User: My starting design is a 93-residue minibinder against an XRE family transcriptional regulator from Bacillota. How does it sit?

Target: MEVAEVSRTKFDPYVIGNNIRDLREKRKMTQMKAAEEMDMSLCHYARIEEGSKGMSIQMLFRFINFYKTDANTILGTHLGRLV

Binder: SFDFFAYFFDEEQQKELEELVEDPSDEPNESNMKAGMEVAKEVKEEAKKKGIKDPDSILKIFLKKMRKLKKEFPLSKLDIMVALVYLLELLLQ

Here is the predicted structure of the unmutated complex.
Amino acid sequence: MEVAEVSRTKFDPYVIGNNIRDLREKRKMTQMKAAEEMDMSLCHYARIEEGSKGMSIQMLFRFINFYKTDANTILGTHLGRLV
Amino acid sequence: SFDFFAYFFDEEQQKELEELVEDPSDEPNESNMKAGMEVAKEVKEEAKKKGIKDPDSILKIFLKKMRKLKKEFPLSKLDIMVALVYLLELLLQ
């Protein structure tokens, strides 16, 4: 992994939240249904999509598995080892 | 931009990660980053060998190995973040 590539990487809770929202909307699901599938409260789920609350790594794994996607898609990153 | 540690980890976990930081510089260090990435590989293999799958237990293994690494490499917050991001990628393969 090149050092310059890592130093340019940005993690933004608003980007992450919007990416999760897009994945949910592609499946035409309500936030309530998505929160149920993720085994979390509707309040917590909504805060994640708003970018006002973080998630555990376990929650990230659940999102990736449920939406059948990858970490770069959710995190908005392009790291070589994460692609 | 946000604090990667604050997004994914609770206050106790954040404290343990911040205690690894010895180099306050924001300057990238390729040698340190590569050493941290090798630790991430070791963490995945130990977790696999022991049947450990939960992320909090895996983080404890990571912290133990990184405490040993910092004896040889003064680690920055960036070094630790790169190792954690790489570990995440390895766990998702």

Model: The binder's Phe2, Phe4, Tyr7 and Phe8 cover a patch that includes the target's Phe11, Pro13, Met55 and Ile57. Its fifth helix lays Val82, Val85, Leu88 and Leu92 against the target's Val6, Phe11, Leu60 and Phe61. All structures and outcomes here are computed predictions, not laboratory measurements.

User: Binder Phe2 touches the target's Phe11 and Pro13, while Tyr7 rests on its Pro13, Ile16, Gly54 and Met55. Is a variant with tyrosine in place of Phe2 and isoleucine in place of Tyr7 predicted to bind better?

Model: No, predicted far worse, with no reliable placement on the target. Isoleucine may not fill the space of Tyr7's ring, though either swap could be responsible.

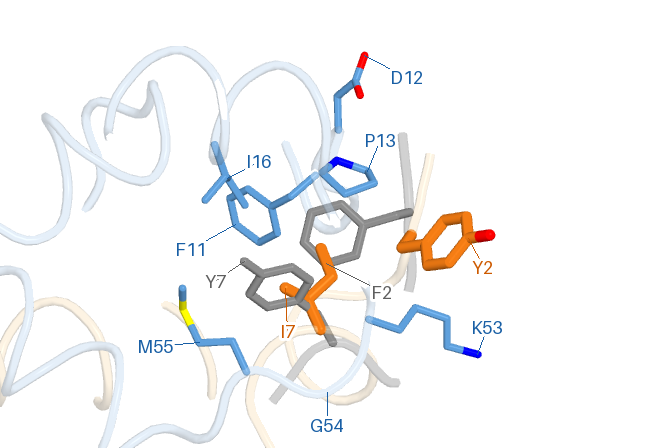
Isoleucine in place of Tyr7 and tyrosine in place of Phe2, old side chains gray and new orange, with target Phe11, Pro13 and Met55 in blue. Only one of the repeated predictions is pictured each time, with dashes for its possible hydrogen bonds; some don't hold up in repeat predictions, and the text doesn't count them.

User: I'm considering leucine in place of Phe8, which touches target Met55 and Ile57, and aspartate in place of Pro28, which has no stable contact. Better or worse than the running best?

Model: Much worse; predicted binding drops and the pose becomes uncertain. Leucine may reach less far than the ring, or losing proline may loosen the binder's loop.

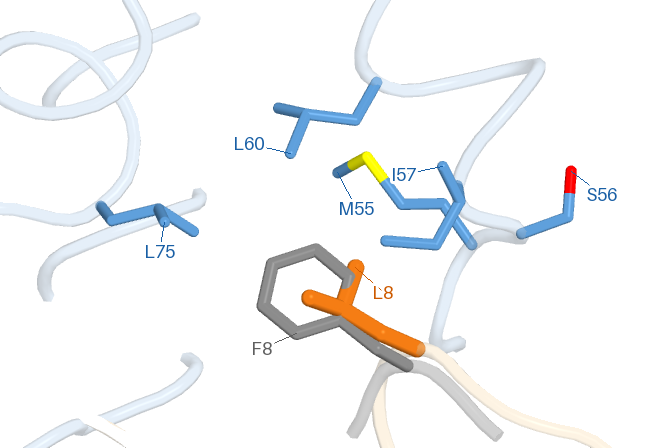
Leucine in place of Phe8, with target Met55, Ile57 and Leu60.

User: How's binding affected by tyrosine in place of Asn29, a loop residue without a lasting target contact?

Model: Negatively, in the prediction. Tyrosine finds no steady partner either. Contacts appear elsewhere, including binder Pro28 against target Ser7, but they don't explain the decline.

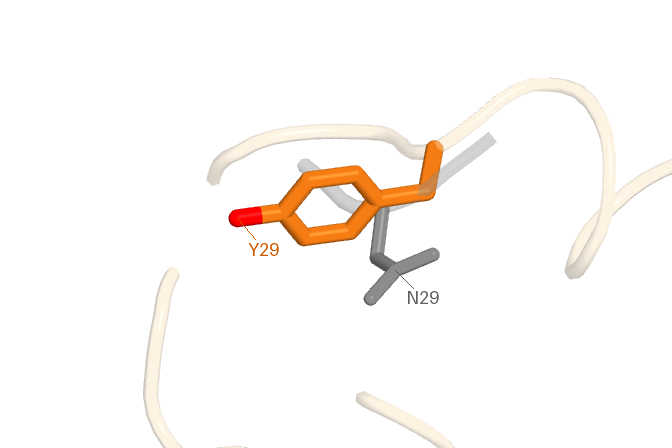
Tyrosine in place of Asn29, with no target residue near enough to draw.

User: Binder Met33 touches target Val3, and binder Leu88 touches target Leu60. Do phenylalanine in place of Met33 and histidine in place of Leu88 make a better binder?

Model: No, predicted far worse, and no dependable pose emerges. Polar histidine probably suits that greasy patch poorly, although the bulky phenylalanine could contribute.

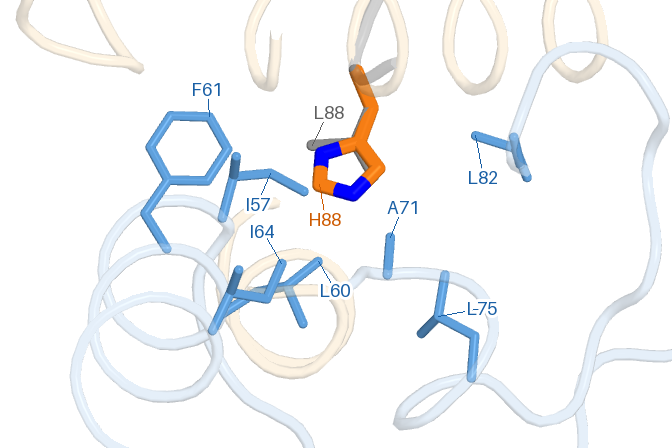
Histidine in place of Leu88, overlaid on the earlier pose, with target Leu60, Phe61 and Ala71.

User: Should I order valine in place of Phe8, beside target Met55 and Ile57, with proline in place of Glu30, which lacks a steady contact?

Model: Expected binding falls sharply, leaving the arrangement unresolved. Both variants that shrink Phe8 fare badly, suggesting its ring matters, but each carries another swap, and proline could disturb the third helix.

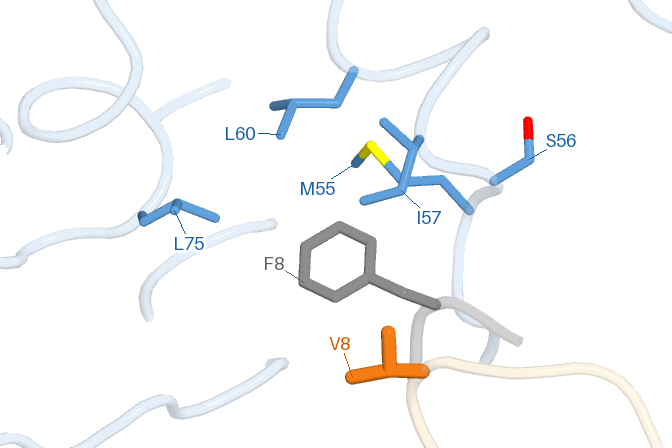
Valine in place of Phe8, overlaid on the earlier pose, with target Met55, Ile57 and Leu75.

User: What happens with histidine in place of Tyr7, over target Pro13 and Met55, and tyrosine in place of Val85, against target Phe11?

Model: Predicted binding suffers greatly, and the binder has no convincing position. Histidine may cover too little surface, or tyrosine may crowd a space that fits valine.

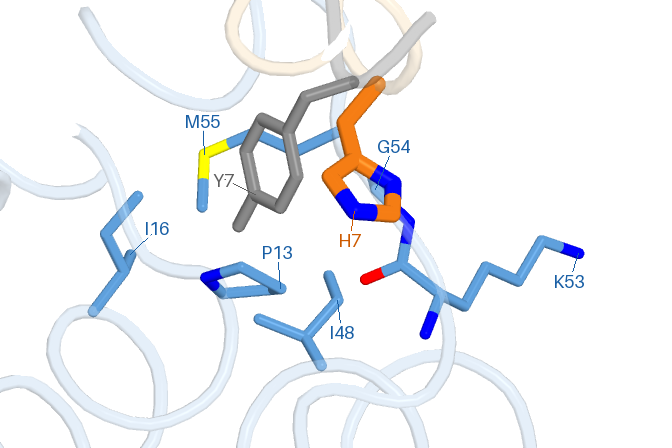
Histidine in place of Tyr7, overlaid on the earlier pose, with target Pro13, Ile16 and Met55.

User: Binder Met37 grazes target Met1, and binder Glu72 has no regular partner. Is alanine in place of Met37 with glycine in place of Glu72 predicted to be better?

Model: No, predicted worse. Neither new residue holds a contact, and the binder shifts, losing packing at target Val6 and Ile57. Glycine may weaken the fourth helix, or alanine may leave a gap within the binder.

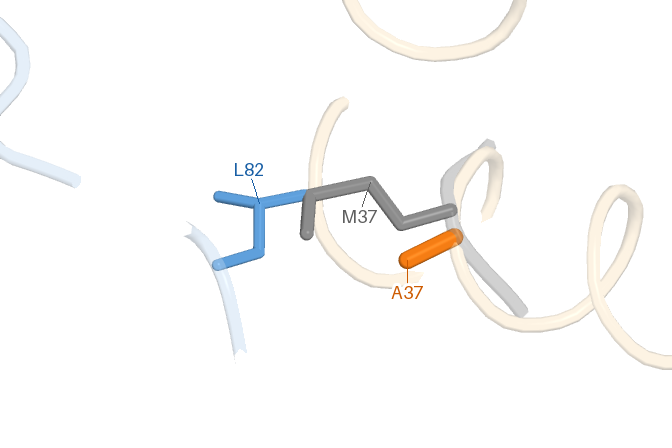
Alanine in place of Met37, the old binder overlaid on the new pose, with target Leu82.

User: Suppose I pair alanine in place of Met37, near target Met1, with leucine in place of Gln14, which has no stable contact. Better or worse?

Model: Far worse; modelled binding drops, with no trustworthy pose. The old contacts don't explain this. Alanine features in both declines but never appears alone.

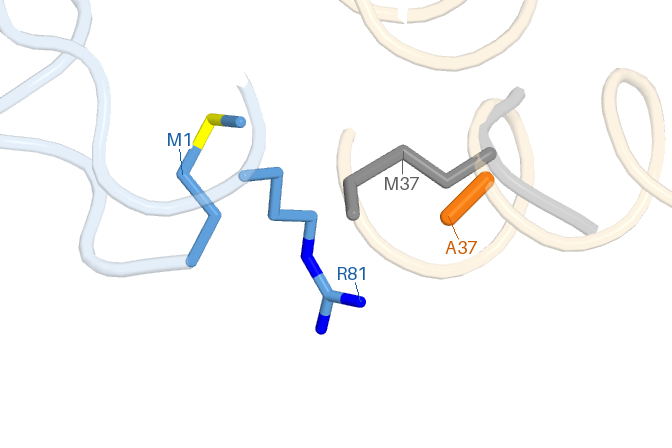
Alanine in place of Met37, overlaid on the earlier pose, with target Met1 and Arg81.

User: How's binding affected by isoleucine in place of Tyr86, on the fifth helix without a consistent target contact?

Model: Positively, by prediction, making this the running best. Isoleucine brushes target Met1, Leu79 and Gly80. Binder Glu89 gains a hydrogen bond to target Ala71's backbone but approaches Asp70, while some packing on target Val3 and Val6 disappears. The smaller side chain may let the helix settle more comfortably.

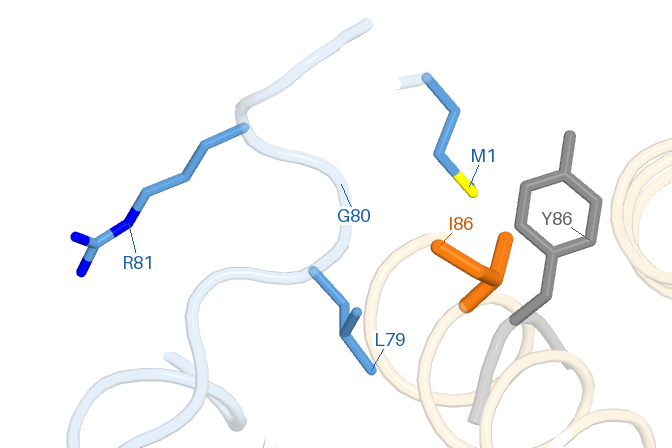
Isoleucine in place of Tyr86, with target Met1, Leu79 and Gly80.

User: Binder Glu89 now hydrogen-bonds to target Ala71 and Asn72, beside Asp70, and binder Leu92 touches target Phe61 and Ile64. Are leucine in place of Glu89 and phenylalanine in place of Leu92 an improvement?

Model: Yes, predicted far better, and both carry forward. Leu89 lies against target Asp70, Asn72 and Leu79, while Phe92 covers target Phe61, Ile64 and Asn65. Removing repulsion between two acids and widening the nonpolar surface probably outweigh the lost hydrogen bonds, though the swaps' shares can't be separated.

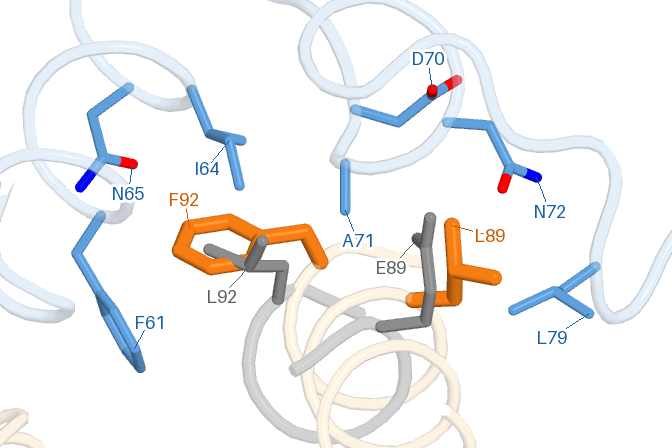
Leucine in place of Glu89 and phenylalanine in place of Leu92, with target Phe61, Asn65, Asp70 and Leu79.

User: I'm weighing lysine in place of Leu88, which meets target Leu60, Phe61 and Ala71, and valine in place of Phe92, which meets target Phe61, Ile64 and Asn65. Better or worse?

Model: Much worse; predicted binding drops and no clear pose remains. Burying a charge among nonpolar residues is probably costly, and valine offers less surface than the ring.

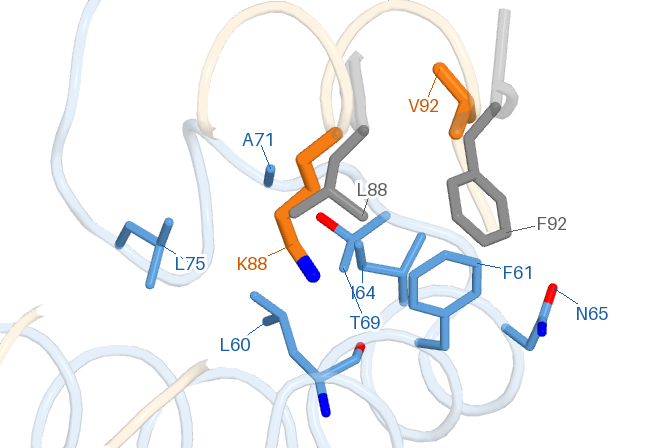
Lysine in place of Leu88 and valine in place of Phe92, overlaid on the earlier pose, with target Leu60, Phe61 and Ile64.

User: Binder Met33 now touches target Met1 and Val6, and binder Leu78 also touches that valine. How do isoleucine in place of Met33 and methionine in place of Leu78 affect binding?

Model: Favorably, as computed, and both join the running best. Ile33 sits on target Val3 and Val6, and Met78 reaches target Phe11. Compact isoleucine may suit the valines while flexible methionine fits around the ring, but neither is tested alone.

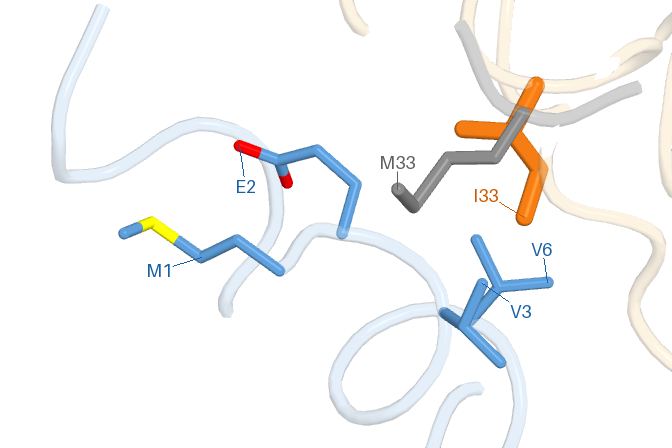
Isoleucine in place of Met33, with target Met1, Val3 and Val6.

User: Binder Met37 now skims target Val83, and binder Phe92 still covers target Phe61, Ile64 and Asn65. Is histidine in place of Met37 with tryptophan in place of Phe92 better?

Model: No, predicted comparable, so neither is kept. His37 grazes target Met1. Trp92 retains the ring's contacts and adds a hydrogen bond to target Asn65, suggesting phenylalanine already supplies the useful packing.

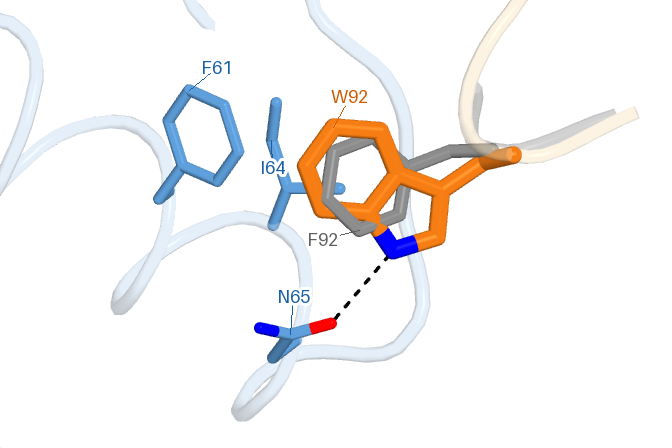
Tryptophan in place of Phe92, with target Phe61, Ile64 and Asn65.

User: I might order lysine in place of Glu30, now against target Val3, with methionine in place of Leu59, which has no steady partner. Better or worse?

Model: Neither; expected binding is about the same, and the running best stands. Lys30 still touches target Val3, and Met59 reaches target Ile57. Charge probably matters little for that valine contact.

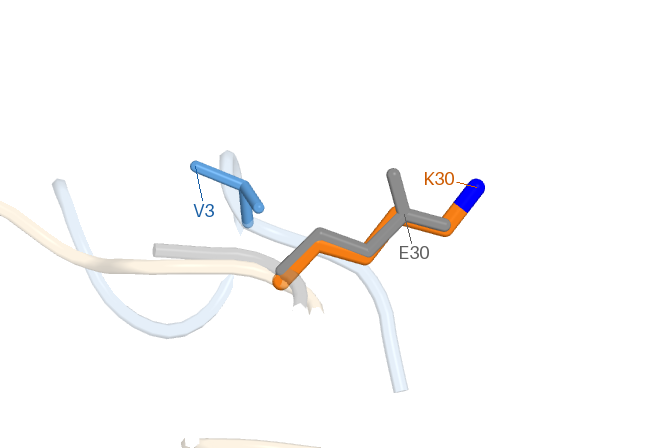
Lysine in place of Glu30, with target Val3.

User: Binder Tyr7 spans target Pro13, Ile16 and Lys53 through Met55, with a backbone hydrogen bond to Met55. Binder Leu84 touches target Ile57. How's binding affected by glutamine in place of Tyr7 and phenylalanine in place of Leu84?

Model: Negatively, as modelled. Gln7 only skims target Gly54 through Ser56, without the backbone bond, and binder Phe2 loses its contacts. Phe84 keeps target Ile57 and adds Phe11. The likeliest cost is losing the tyrosine ring, which may hold the neighboring backbone in position.

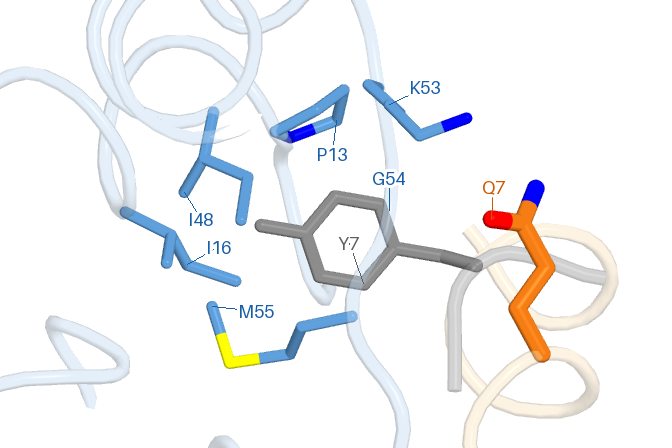
Glutamine in place of Tyr7, with target Pro13, Ile16, Gly54 and Met55.

User: Binder Phe2 touches target Phe11 and Pro13, and binder Val85 touches target Phe11, Leu75 and Leu79. Is proline in place of Phe2 with alanine in place of Val85 the better binder?

Model: No, predicted far worse. Pro2 keeps only target Pro13, and Ala85 scarcely reaches target Phe11 and Leu79. Binder Met78 also leaves target Phe11, so thinner packing around that ring is a plausible cause, through either swap or both.

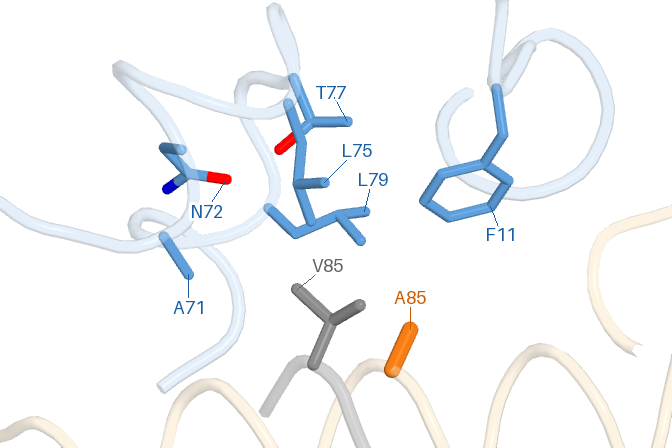
Alanine in place of Val85, with target Phe11, Leu75 and Leu79.

User: Which design comes out best overall?

Model: This one: SFDFFAYFFDEEQQKELEELVEDPSDEPNESNIKAGMEVAKEVKEEAKKKGIKDPDSILKIFLKKMRKLKKEFPLSKMDIMVALVILLLLLFQ

It carries isoleucine in place of both Met33 and Tyr86, methionine in place of Leu78, leucine in place of Glu89 and phenylalanine in place of Leu92. It is predicted to bind far better than the start, with a confidently modelled interface.

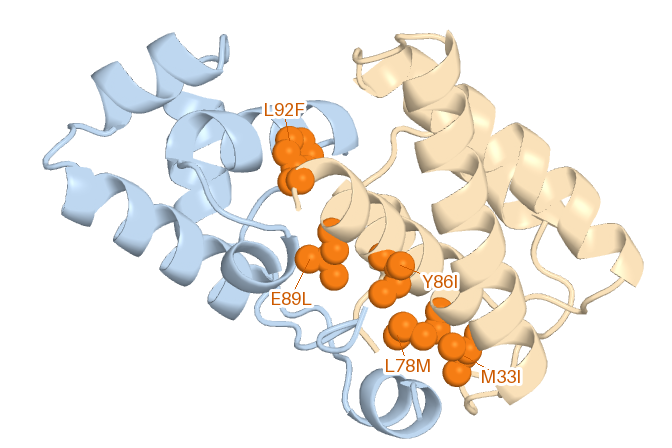
The whole final complex, target pale blue and binder pale orange, with side chains that differ from the start as orange spheres.

User: What does this target want from a binder?

Model: The predictions favor broad nonpolar coverage, especially around the target's Phe11 and Phe61. At the binder's front end, that means aromatic rings: Phe2, Phe4 and Phe8 around target Phe11, and Tyr7 between target Pro13 and Met55, with its backbone bond intact.

Along the binder's fifth helix, they favor methionine at 78 and valine at 85 against target Phe11, isoleucine over tyrosine at 86, and leucine at 88 against target Leu60 and Phe61. Position 89 appears to prefer an uncharged side chain beside target Asp70, and 92 an aromatic one beside target Phe61. On the third helix, isoleucine at 33 fits the target's Val3 and Val6.

Most swaps come in pairs, so these preferences are largely inferences. The predictions argue against losing the binder's front-end rings, greatly shrinking or enlarging Val85, putting polar or charged groups at 88, or leaving an acid at 89. Alanine at 37 and helix-breaking residues also merit caution, even where they hardly meet the target.